Design review of a nanobody against a Psychromonas peroxiredoxin family protein

A glutamine on one of the target's helices marks this site, with the nanobody's hydrogen-bonding side chains gathered around it. The target is a peroxiredoxin family protein from Psychromonas, possibly just one domain of it. Every structure and binding outcome here is computed, and none is measured.

Target sequence: MMIKYINADHLQDLMEAKKTCILNIVAAWCTDCTEQAKNVHSFAHSFTEKGISVFQINVQDEKNLFISPLHQQLTCLFGGHGFPRTILIKQGKIVDADNIEVISKKQLAQLADKFKKQLNLD

Starting nanobody: EVQLVESGGGLVQAGGSLRLSCVASGIDIKRHAFAWYRQPPGNERDWVATILGDNTKPADSVKGRFTVSRDNAKNTLYLQMNSLEPEDTATYYCWDLLHGIWGQGTLVTVSS

The two are predicted to dock like this:
């Protein structure tokens, strides 16, 4: 699998280390997230080949119930409600968090092109 | 043992400014997400702002007026409060989201 699930502690470590990566915020109950999962691995593969990790974090096991206050506040910090949310992080800074419900293979390919331009990758 | 100590509260007139401090010990503020909360008299605690690394998010009610920051060398979080209004009157708390640790709070009173 090209996408690695992380927990909230690992996400905090990535931000402290000023990593450049892509973060996909999902909820276990979210059907759009399940549909995205069919297409997201090819999206991740194109970044992993360029040395950019793609991480996924689950923030709610049940609808509208965050796993913890930390998960709730991380969700808020990284753009707020709307799942799946796909975020570009550059050197520990959130630079593009307005990608909600980018689900289809075509939509994810367009998002990958957008992120590669923002990262100066071609 | 993790401890958080808030200070800098006081009485201020509407339109004024205050800077609150939260000094942490037993934990490194650069590694973890922290939040400021406030508890108005007779009400529940409300979220004010969150910080993780170089990323901050204020609540809509204080956006543009409050700024959260940190000084890693002093292991201290700050809340800069500008354009204060009477509804900002509350006890302000910093909170270590990972360990669930609250400070003792510092009282801010905004007079009209």
């Amino acid at each position: 699998m090209m996408i690695k699930y992380i927990n909230a502690d690992h996400l905090q470590d990535l931000m402290e280390a000023k990593k450049t990566c892509i973060l996909n915020i999902v909820a276990a109950w979210c059907t759009d997230c399940t549909e995205q999962a069919k297409n997201v691995h090819s999206f991740a593969h194109s970044f992993t080949e360029k040395g950019i990790s793609v991480f996924q974090i689950n923030v709610q096991d049940e609808k509208n119930l965050f796993i913890s206050p930390l998960h709730q506040q991380l969700t808020c910090l990284f753009g707020g409600h709307g799942f799946p949310r796909t975020i570009l992080i550059k050197q520990g800074k959130i630079v593009d968090a307005d990608n909600i419900e980018v689900i289809s293979k075509k939509q994810l390919a367009q998002l990958a092109d957008k992120f590669k331009k923002q990262l100066n990758l071609d | 043992e993790v401890q958080l100590v808030e200070s800098g509260g006081g009485l201020v007139q509407a339109g004024g400014s205050l800077r609150l401090s939260c000094v942490a010990s037993g934990i490194d503020i650069k590694r973890h997400a922290f939040a400021w909360y406030r508890q108005p008299p007779g009400n529940e605690r409300d979220w004010v702002a969150t910080i993780l690394g170089d990323n901050t998010k204020p609540a809509d009610s204080v956006k543009g007026r409050f700024t959260v920051s940190r000084d890693n060398a002093k292991n201290t979080l700050y809340l800069q409060m500008n354009s204060l209004e009477p509804e900002d009157t509350a006890t302000y708390y910093c909170w270590d989201l990972l360990h669930g640790i609250w400070g003792q709070g510092t009282l801010v009173t905004v007079s009209s």

Numbering runs sequentially along each chain and follows no antibody scheme. The glutamine is the target's Gln73, which hydrogen bonds to the binder's Tyr37, Trp47 and Thr50. Around it lie hydrophobic target residues such as Met15, Leu70 and Leu77, and charged ones such as Glu16 and Lys18. All mutations are in the binder, and each trial is made on the current lead, initially the starting design.

Trial 1 changes Leu52 to Arg in CDR2, where the leucine rests against the target's Gln12, Met15 and Leu77. Binding drops sharply, per the model. No reliable pose emerges, plausibly because a long, charged side chain is costly to bury in this largely hydrophobic spot.

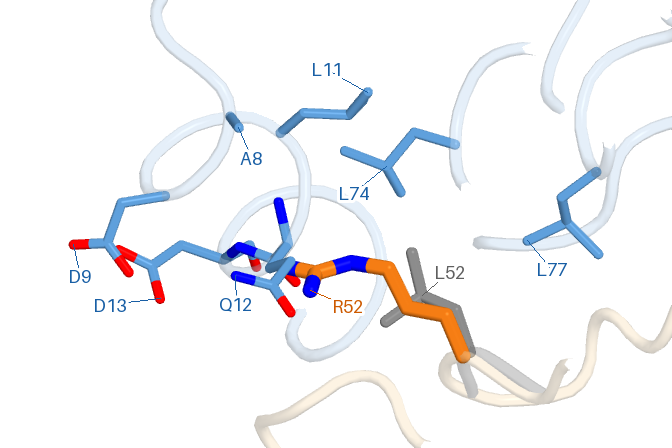
Leu52 to Arg overlaid on the earlier design's pose, with the old side chain gray, the new one orange and target residues, including Gln12, Leu74 and Leu77, blue. In every panel, a dashed line is a polar contact in that particular model; a bond that most other predictions lack is treated as absent in the text.

Trial 2 combines Arg31 to Asp in CDR1 with Leu97 to Tyr in CDR3. The arginine forms a salt bridge with the target's Glu16, and the leucine lies against its Pro69, Leu70 and Gln73. Benchmarked against the current lead, the variant ranks far lower for predicted binding, and its placement is uncertain. Aspartate may repel Glu16 and tyrosine may crowd the helix, but the two effects cannot be separated.

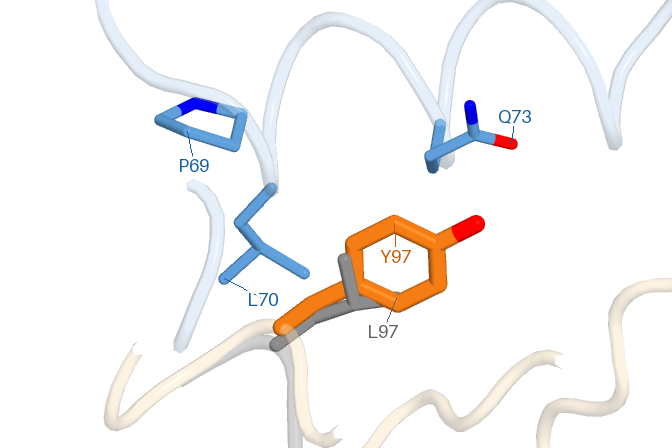
Leu97 to Tyr beside the target's Pro69, Leu70 and Gln73.

Trial 3 makes two CDR2 mutations, Asn55 to His and Lys57 to Ala. The asparagine contacts the target's Leu77 and Ile94 and hydrogen bonds to the backbone of Gly92 and Ile94, while the lysine lies along Cys76 and Leu77. My read of the prediction is a probable large loss in affinity. The model finds no convincing complex, which could reflect disturbed backbone bonds, lost lysine packing or both.

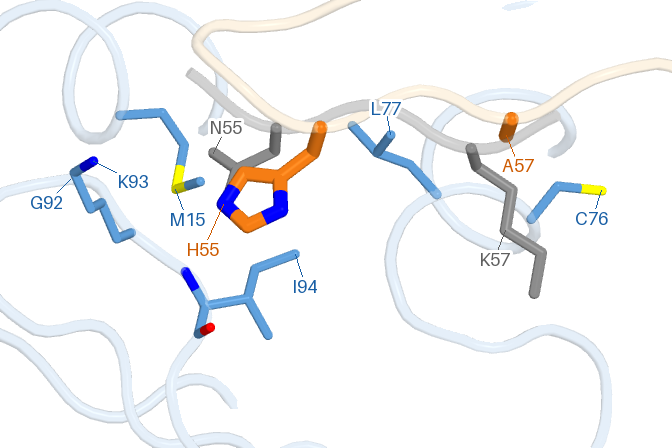
Asn55 to His and Lys57 to Ala near the target's Cys76, Leu77, Gly92 and Ile94.

Trial 4 changes Leu98 to Phe in CDR3, replacing a side chain that touches the target's Leu70. The calculations indicate that this disfavors complex formation. The ring lies against Asp9 instead, and the binder's Trp47 loses its packing against Gln73. Trading a hydrophobic partner for a carboxylate is probably a poor exchange.

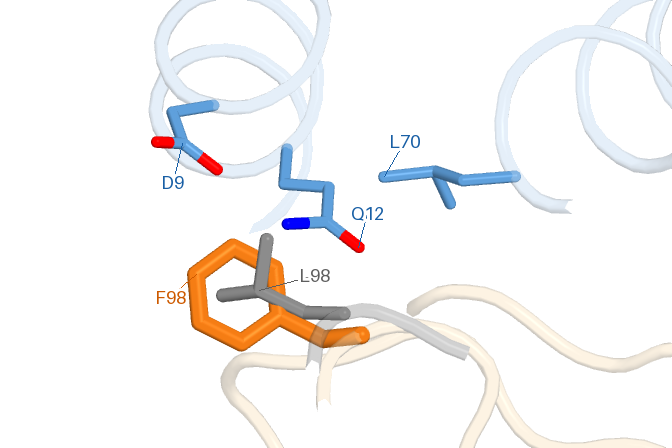
Leu98 to Phe with the target's Asp9, Gln12 and Leu70.

Trial 5 changes Lys57 to Tyr, at the position lying along the target's Cys76 and Leu77. In silico, affinity declines steeply relative to the current lead. With no dependable pose the cause is unclear, though a rigid ring may not fit where a flexible chain does.

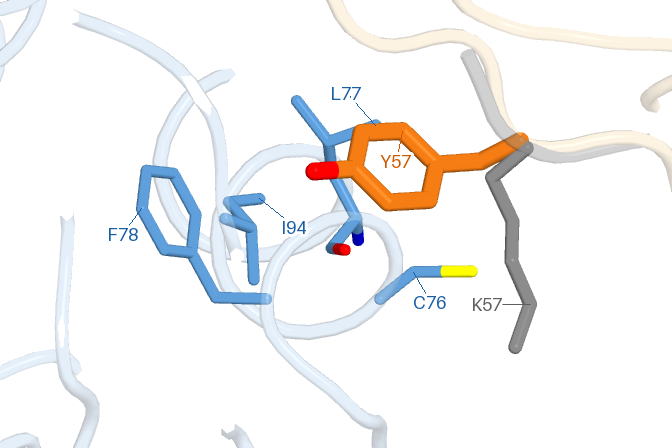
Lys57 to Tyr overlaid on the earlier design's pose, near the target's Cys76, Leu77, Phe78 and Ile94.

Trial 6 changes Thr50 to Glu in CDR2, where the threonine hydrogen bonds to the target's Gln73. Modelled binding falls a long way, and the nanobody cannot be placed with confidence. Glutamate is longer and charged, and probably disrupts the close polar arrangement around the glutamine.

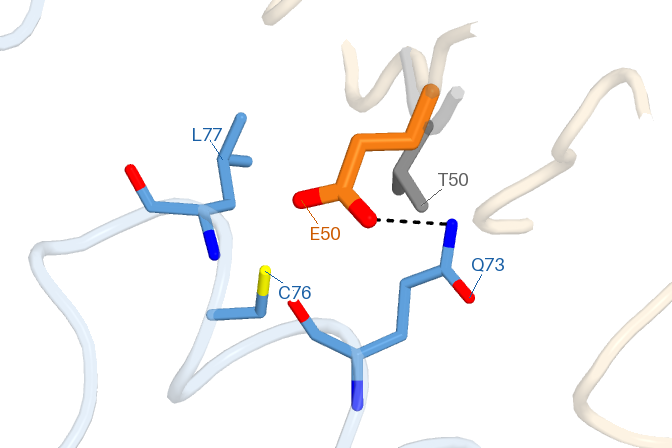
Thr50 to Glu with the target's Gln73, Cys76 and Leu77.

Trial 7 changes Leu97 to Gly, removing the side chain that lies against the target's Pro69, Leu70 and Gln73. The variant ranks higher for predicted binding and becomes the current lead. Gly97 only grazes Leu70, and the binder's Trp95 now presses on Gln73, while its Lys57 and Leu98 lose their packing against Cys76 and Leu70, respectively. Lost contacts do not explain a gain, but less bulk or more flexibility may let CDR3 settle better against the helix.

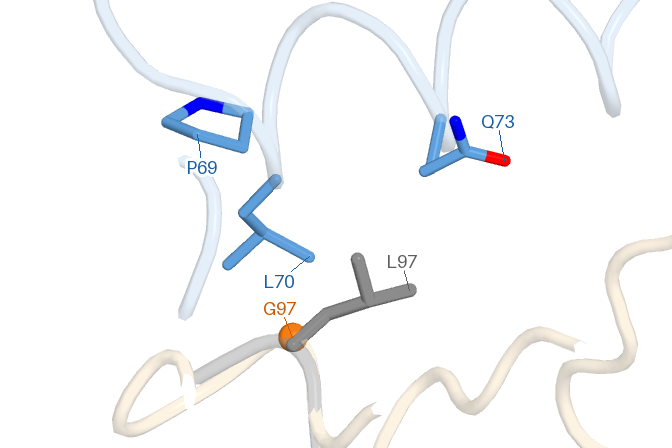
Leu97 to Gly beside the target's Pro69, Leu70 and Gln73.

Trial 8 changes Asn55 to Leu, replacing the amide that bonds to the target's backbone at Gly92 and Ile94. I read the computed result as a probable large loss in affinity. No trustworthy pose results. Leucine is similar in size, but its side chain cannot hydrogen bond, which is the likely difficulty.

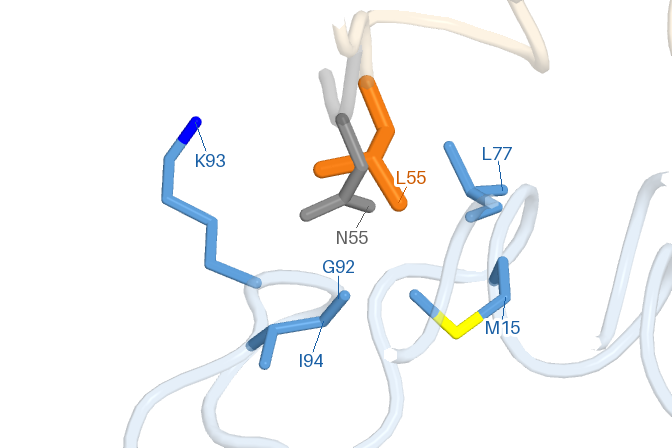
Asn55 to Leu near the target's Met15, Leu77, Gly92 and Ile94.

Trial 9 pairs Asp54 to Asn with Asn55 to Thr. The aspartate forms a salt bridge with the target's Lys18, and the asparagine bonds to the backbone of Gly92 and Ile94. The calculations indicate that the pair strongly disfavors complex formation, leaving the binding mode unresolved. Neutralizing position 54 removes a charge pair, and threonine may be too short to reach the backbone, so either could be responsible.

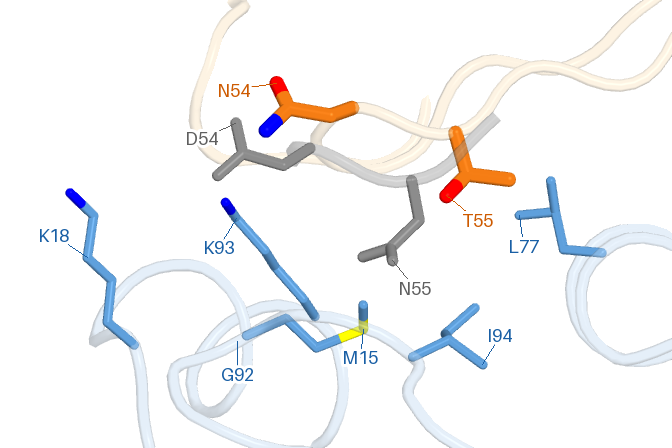
Asp54 to Asn and Asn55 to Thr near the target's Lys18, Gly92, Lys93 and Ile94.

Trial 10 combines His32 to Lys in CDR1 with Leu98 to Asn. In the current lead, the histidine only brushes the target's Gln12, and the leucine only brushes its Asp9. In silico, affinity improves, and both mutations are carried forward alongside Gly97. Asn98 hydrogen bonds to Gln12, while Lys32 makes slight contact with Asp9 and Gln12. The new bond and a positive charge near Asp9 may each help, but neither mutation is tested alone.

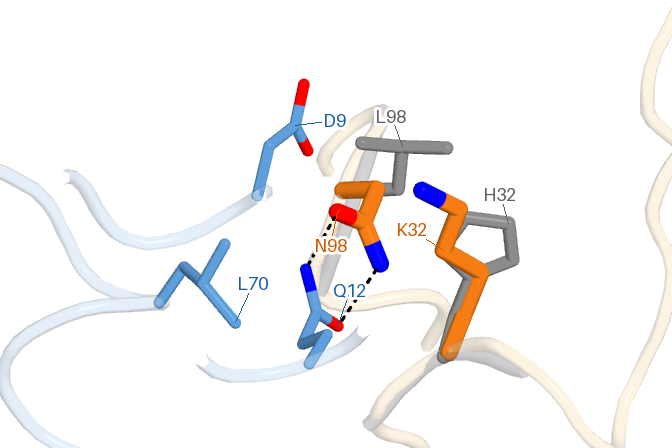
His32 to Lys and Leu98 to Asn with the target's Asp9, Gln12 and Leu70.

Trial 11 makes Asn55 to Leu on this new lead, where the asparagine still bonds to the target's backbone at Gly92 and Ile94. Binding drops, per the model. This time there is a pose to inspect: leucine nestles against Met15, Phe78 and Ile94, but the backbone bonds are gone, as is a contact between the binder's Asp54 and the target's Lys93. Hydrophobic packing apparently does not repay those losses.

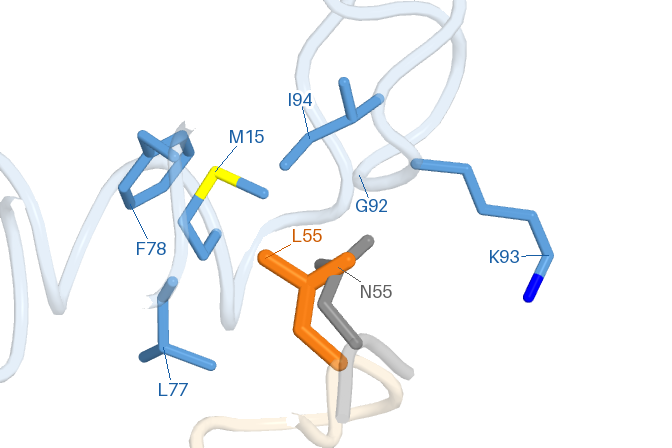
Asn55 to Leu among the target's Met15, Phe78, Gly92 and Ile94.

Trial 12 changes Ala33 to Leu in CDR1, where the alanine's contribution is a backbone hydrogen bond to the target's Gln12. Set against the current lead, the variant ranks higher for predicted binding and takes its place. Leu33 keeps that bond and reaches Leu70, Gln73 and Leu74, probably filling a mostly hydrophobic space that alanine leaves empty. The binder's Lys57 also regains contact with Cys76 and hydrogen bonds to its backbone.

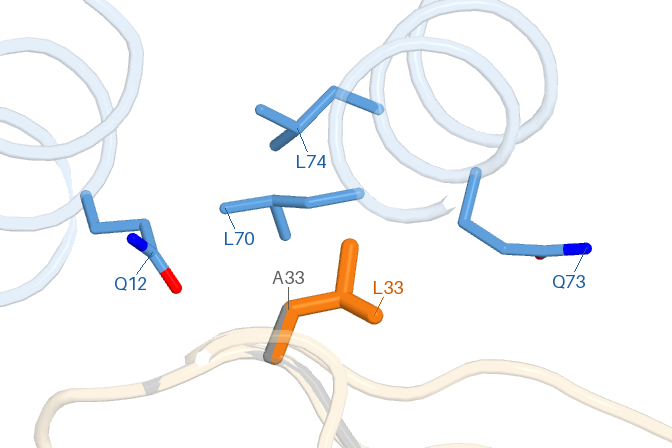
Ala33 to Leu with the target's Gln12, Leu70, Gln73 and Leu74.

Trial 13 changes Leu52 to Trp, at the position seated on the target's Gln12, Met15 and Leu77. My read of the model is that affinity probably falls a great deal. Tryptophan keeps those partners and adds Leu11, Leu74 and Phe78, while the binder's Asp54 exchanges its packing against Lys93 for a backbone hydrogen bond. The added contacts do not account for the loss, and the ring may simply be too large to fit without strain.

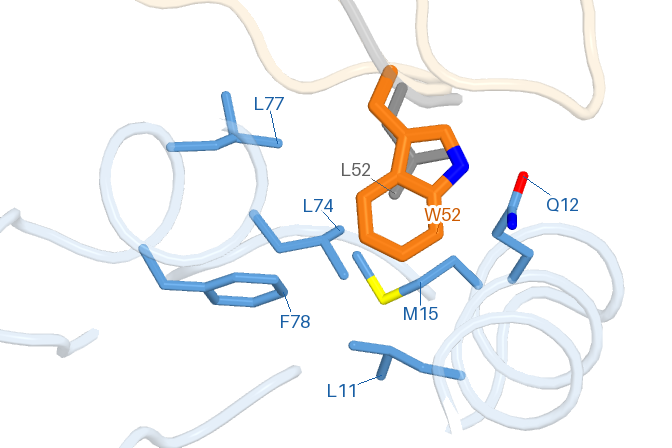
Leu52 to Trp among the target's Leu11, Gln12, Met15, Leu74, Leu77 and Phe78.

Trial 14 changes Arg31 to Ile, replacing a residue that now forms salt bridges with the target's Asp13 and Glu16. The calculations indicate a roughly neutral effect on complex formation, and the current lead keeps Arg31. Isoleucine gives up the salt bridges but still touches Glu16. These charge pairs may be worth little on balance, as is common where water competes for them.

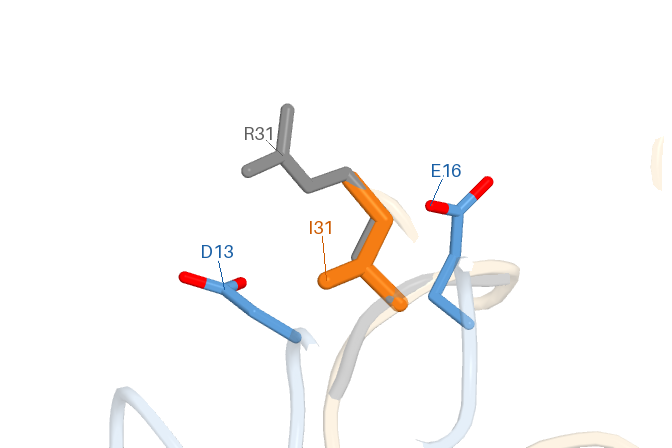
Arg31 to Ile beside the target's Asp13 and Glu16.

Trial 15 changes Leu52 to Phe, again where leucine meets the target's Gln12, Met15 and Leu77. Computed affinity declines steeply relative to the current lead. The ring adds Leu74 to those partners, and the binder's Asp54 loses its packing against Lys93. Taken with arginine and tryptophan, this suggests that the spot has little room for anything larger than leucine.

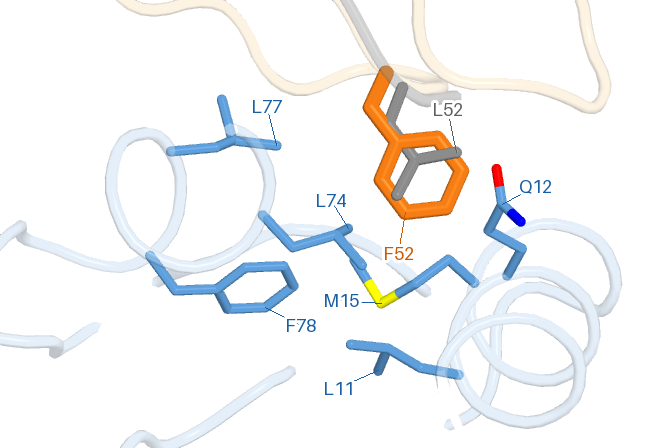
Leu52 to Phe among the target's Gln12, Met15, Leu74 and Leu77.

Trial 16 changes Leu33 to Ile, where the leucine contacts the target's Leu70, Gln73 and Leu74 and its backbone bonds to Gln12. Modelled binding drops. Isoleucine keeps all the same partners, so the contacts offer no explanation, though branching closer to the backbone may give a less comfortable fit.

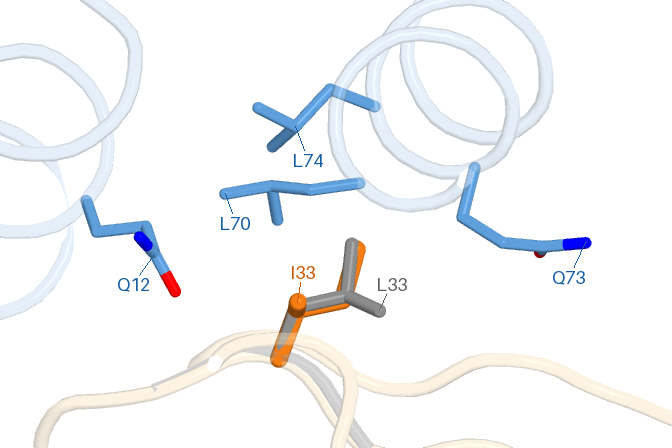
Leu33 to Ile with the target's Gln12, Leu70, Gln73 and Leu74.

The best design overall comes from trial 12 and carries His32 to Lys, Ala33 to Leu, Leu97 to Gly and Leu98 to Asn. Its predicted binding is far better than the starting design's, and its interface is modelled with confidence.

Final nanobody: EVQLVESGGGLVQAGGSLRLSCVASGIDIKRKLFAWYRQPPGNERDWVATILGDNTKPADSVKGRFTVSRDNAKNTLYLQMNSLEPEDTATYYCWDGNHGIWGQGTLVTVSS

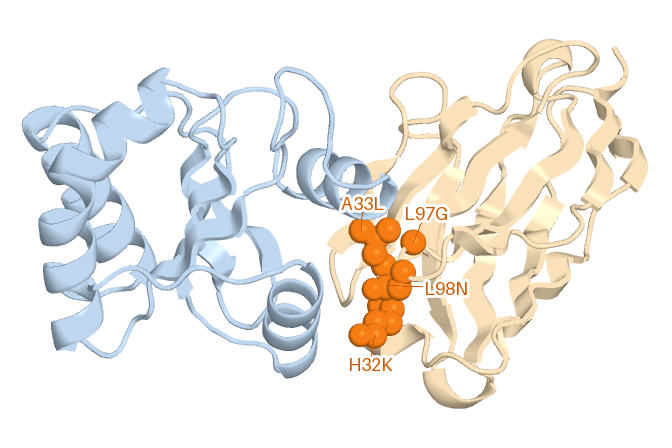
The whole final complex, with the target pale blue, the binder pale orange and the side chains that differ from the start as orange spheres.

Against this target, the predictions favor a binder that surrounds Gln73 with uncharged hydrogen-bonding partners. Thr50 fares much better than glutamate, while Tyr37, Trp47 and the adjoining Trp95 all meet the glutamine but are untested by mutation. The target's hydrophobic patches suit leucine, at binder position 33 against Leu70 and Leu74 and at position 52 against Met15 and Leu77. In CDR2, the predictions also favor Asn55 for bonding to the target's backbone and flexible Lys57 along Cys76. Asp54 pairs with the target's Lys18, though its separate worth is unknown.

In CDR3, glycine is preferred to leucine at 97, and Asn98 facing the target's Gln12 is favored together with Lys32. Position 31 accepts arginine or isoleucine about equally. The choices to avoid, by these predictions, are arginine or large aromatics at 52, glutamate at 50, leucine at 55, tyrosine at 57, phenylalanine at 98 and isoleucine at 33. At this site, a close fit and well-placed hydrogen bonds appear to count for more than extra contact.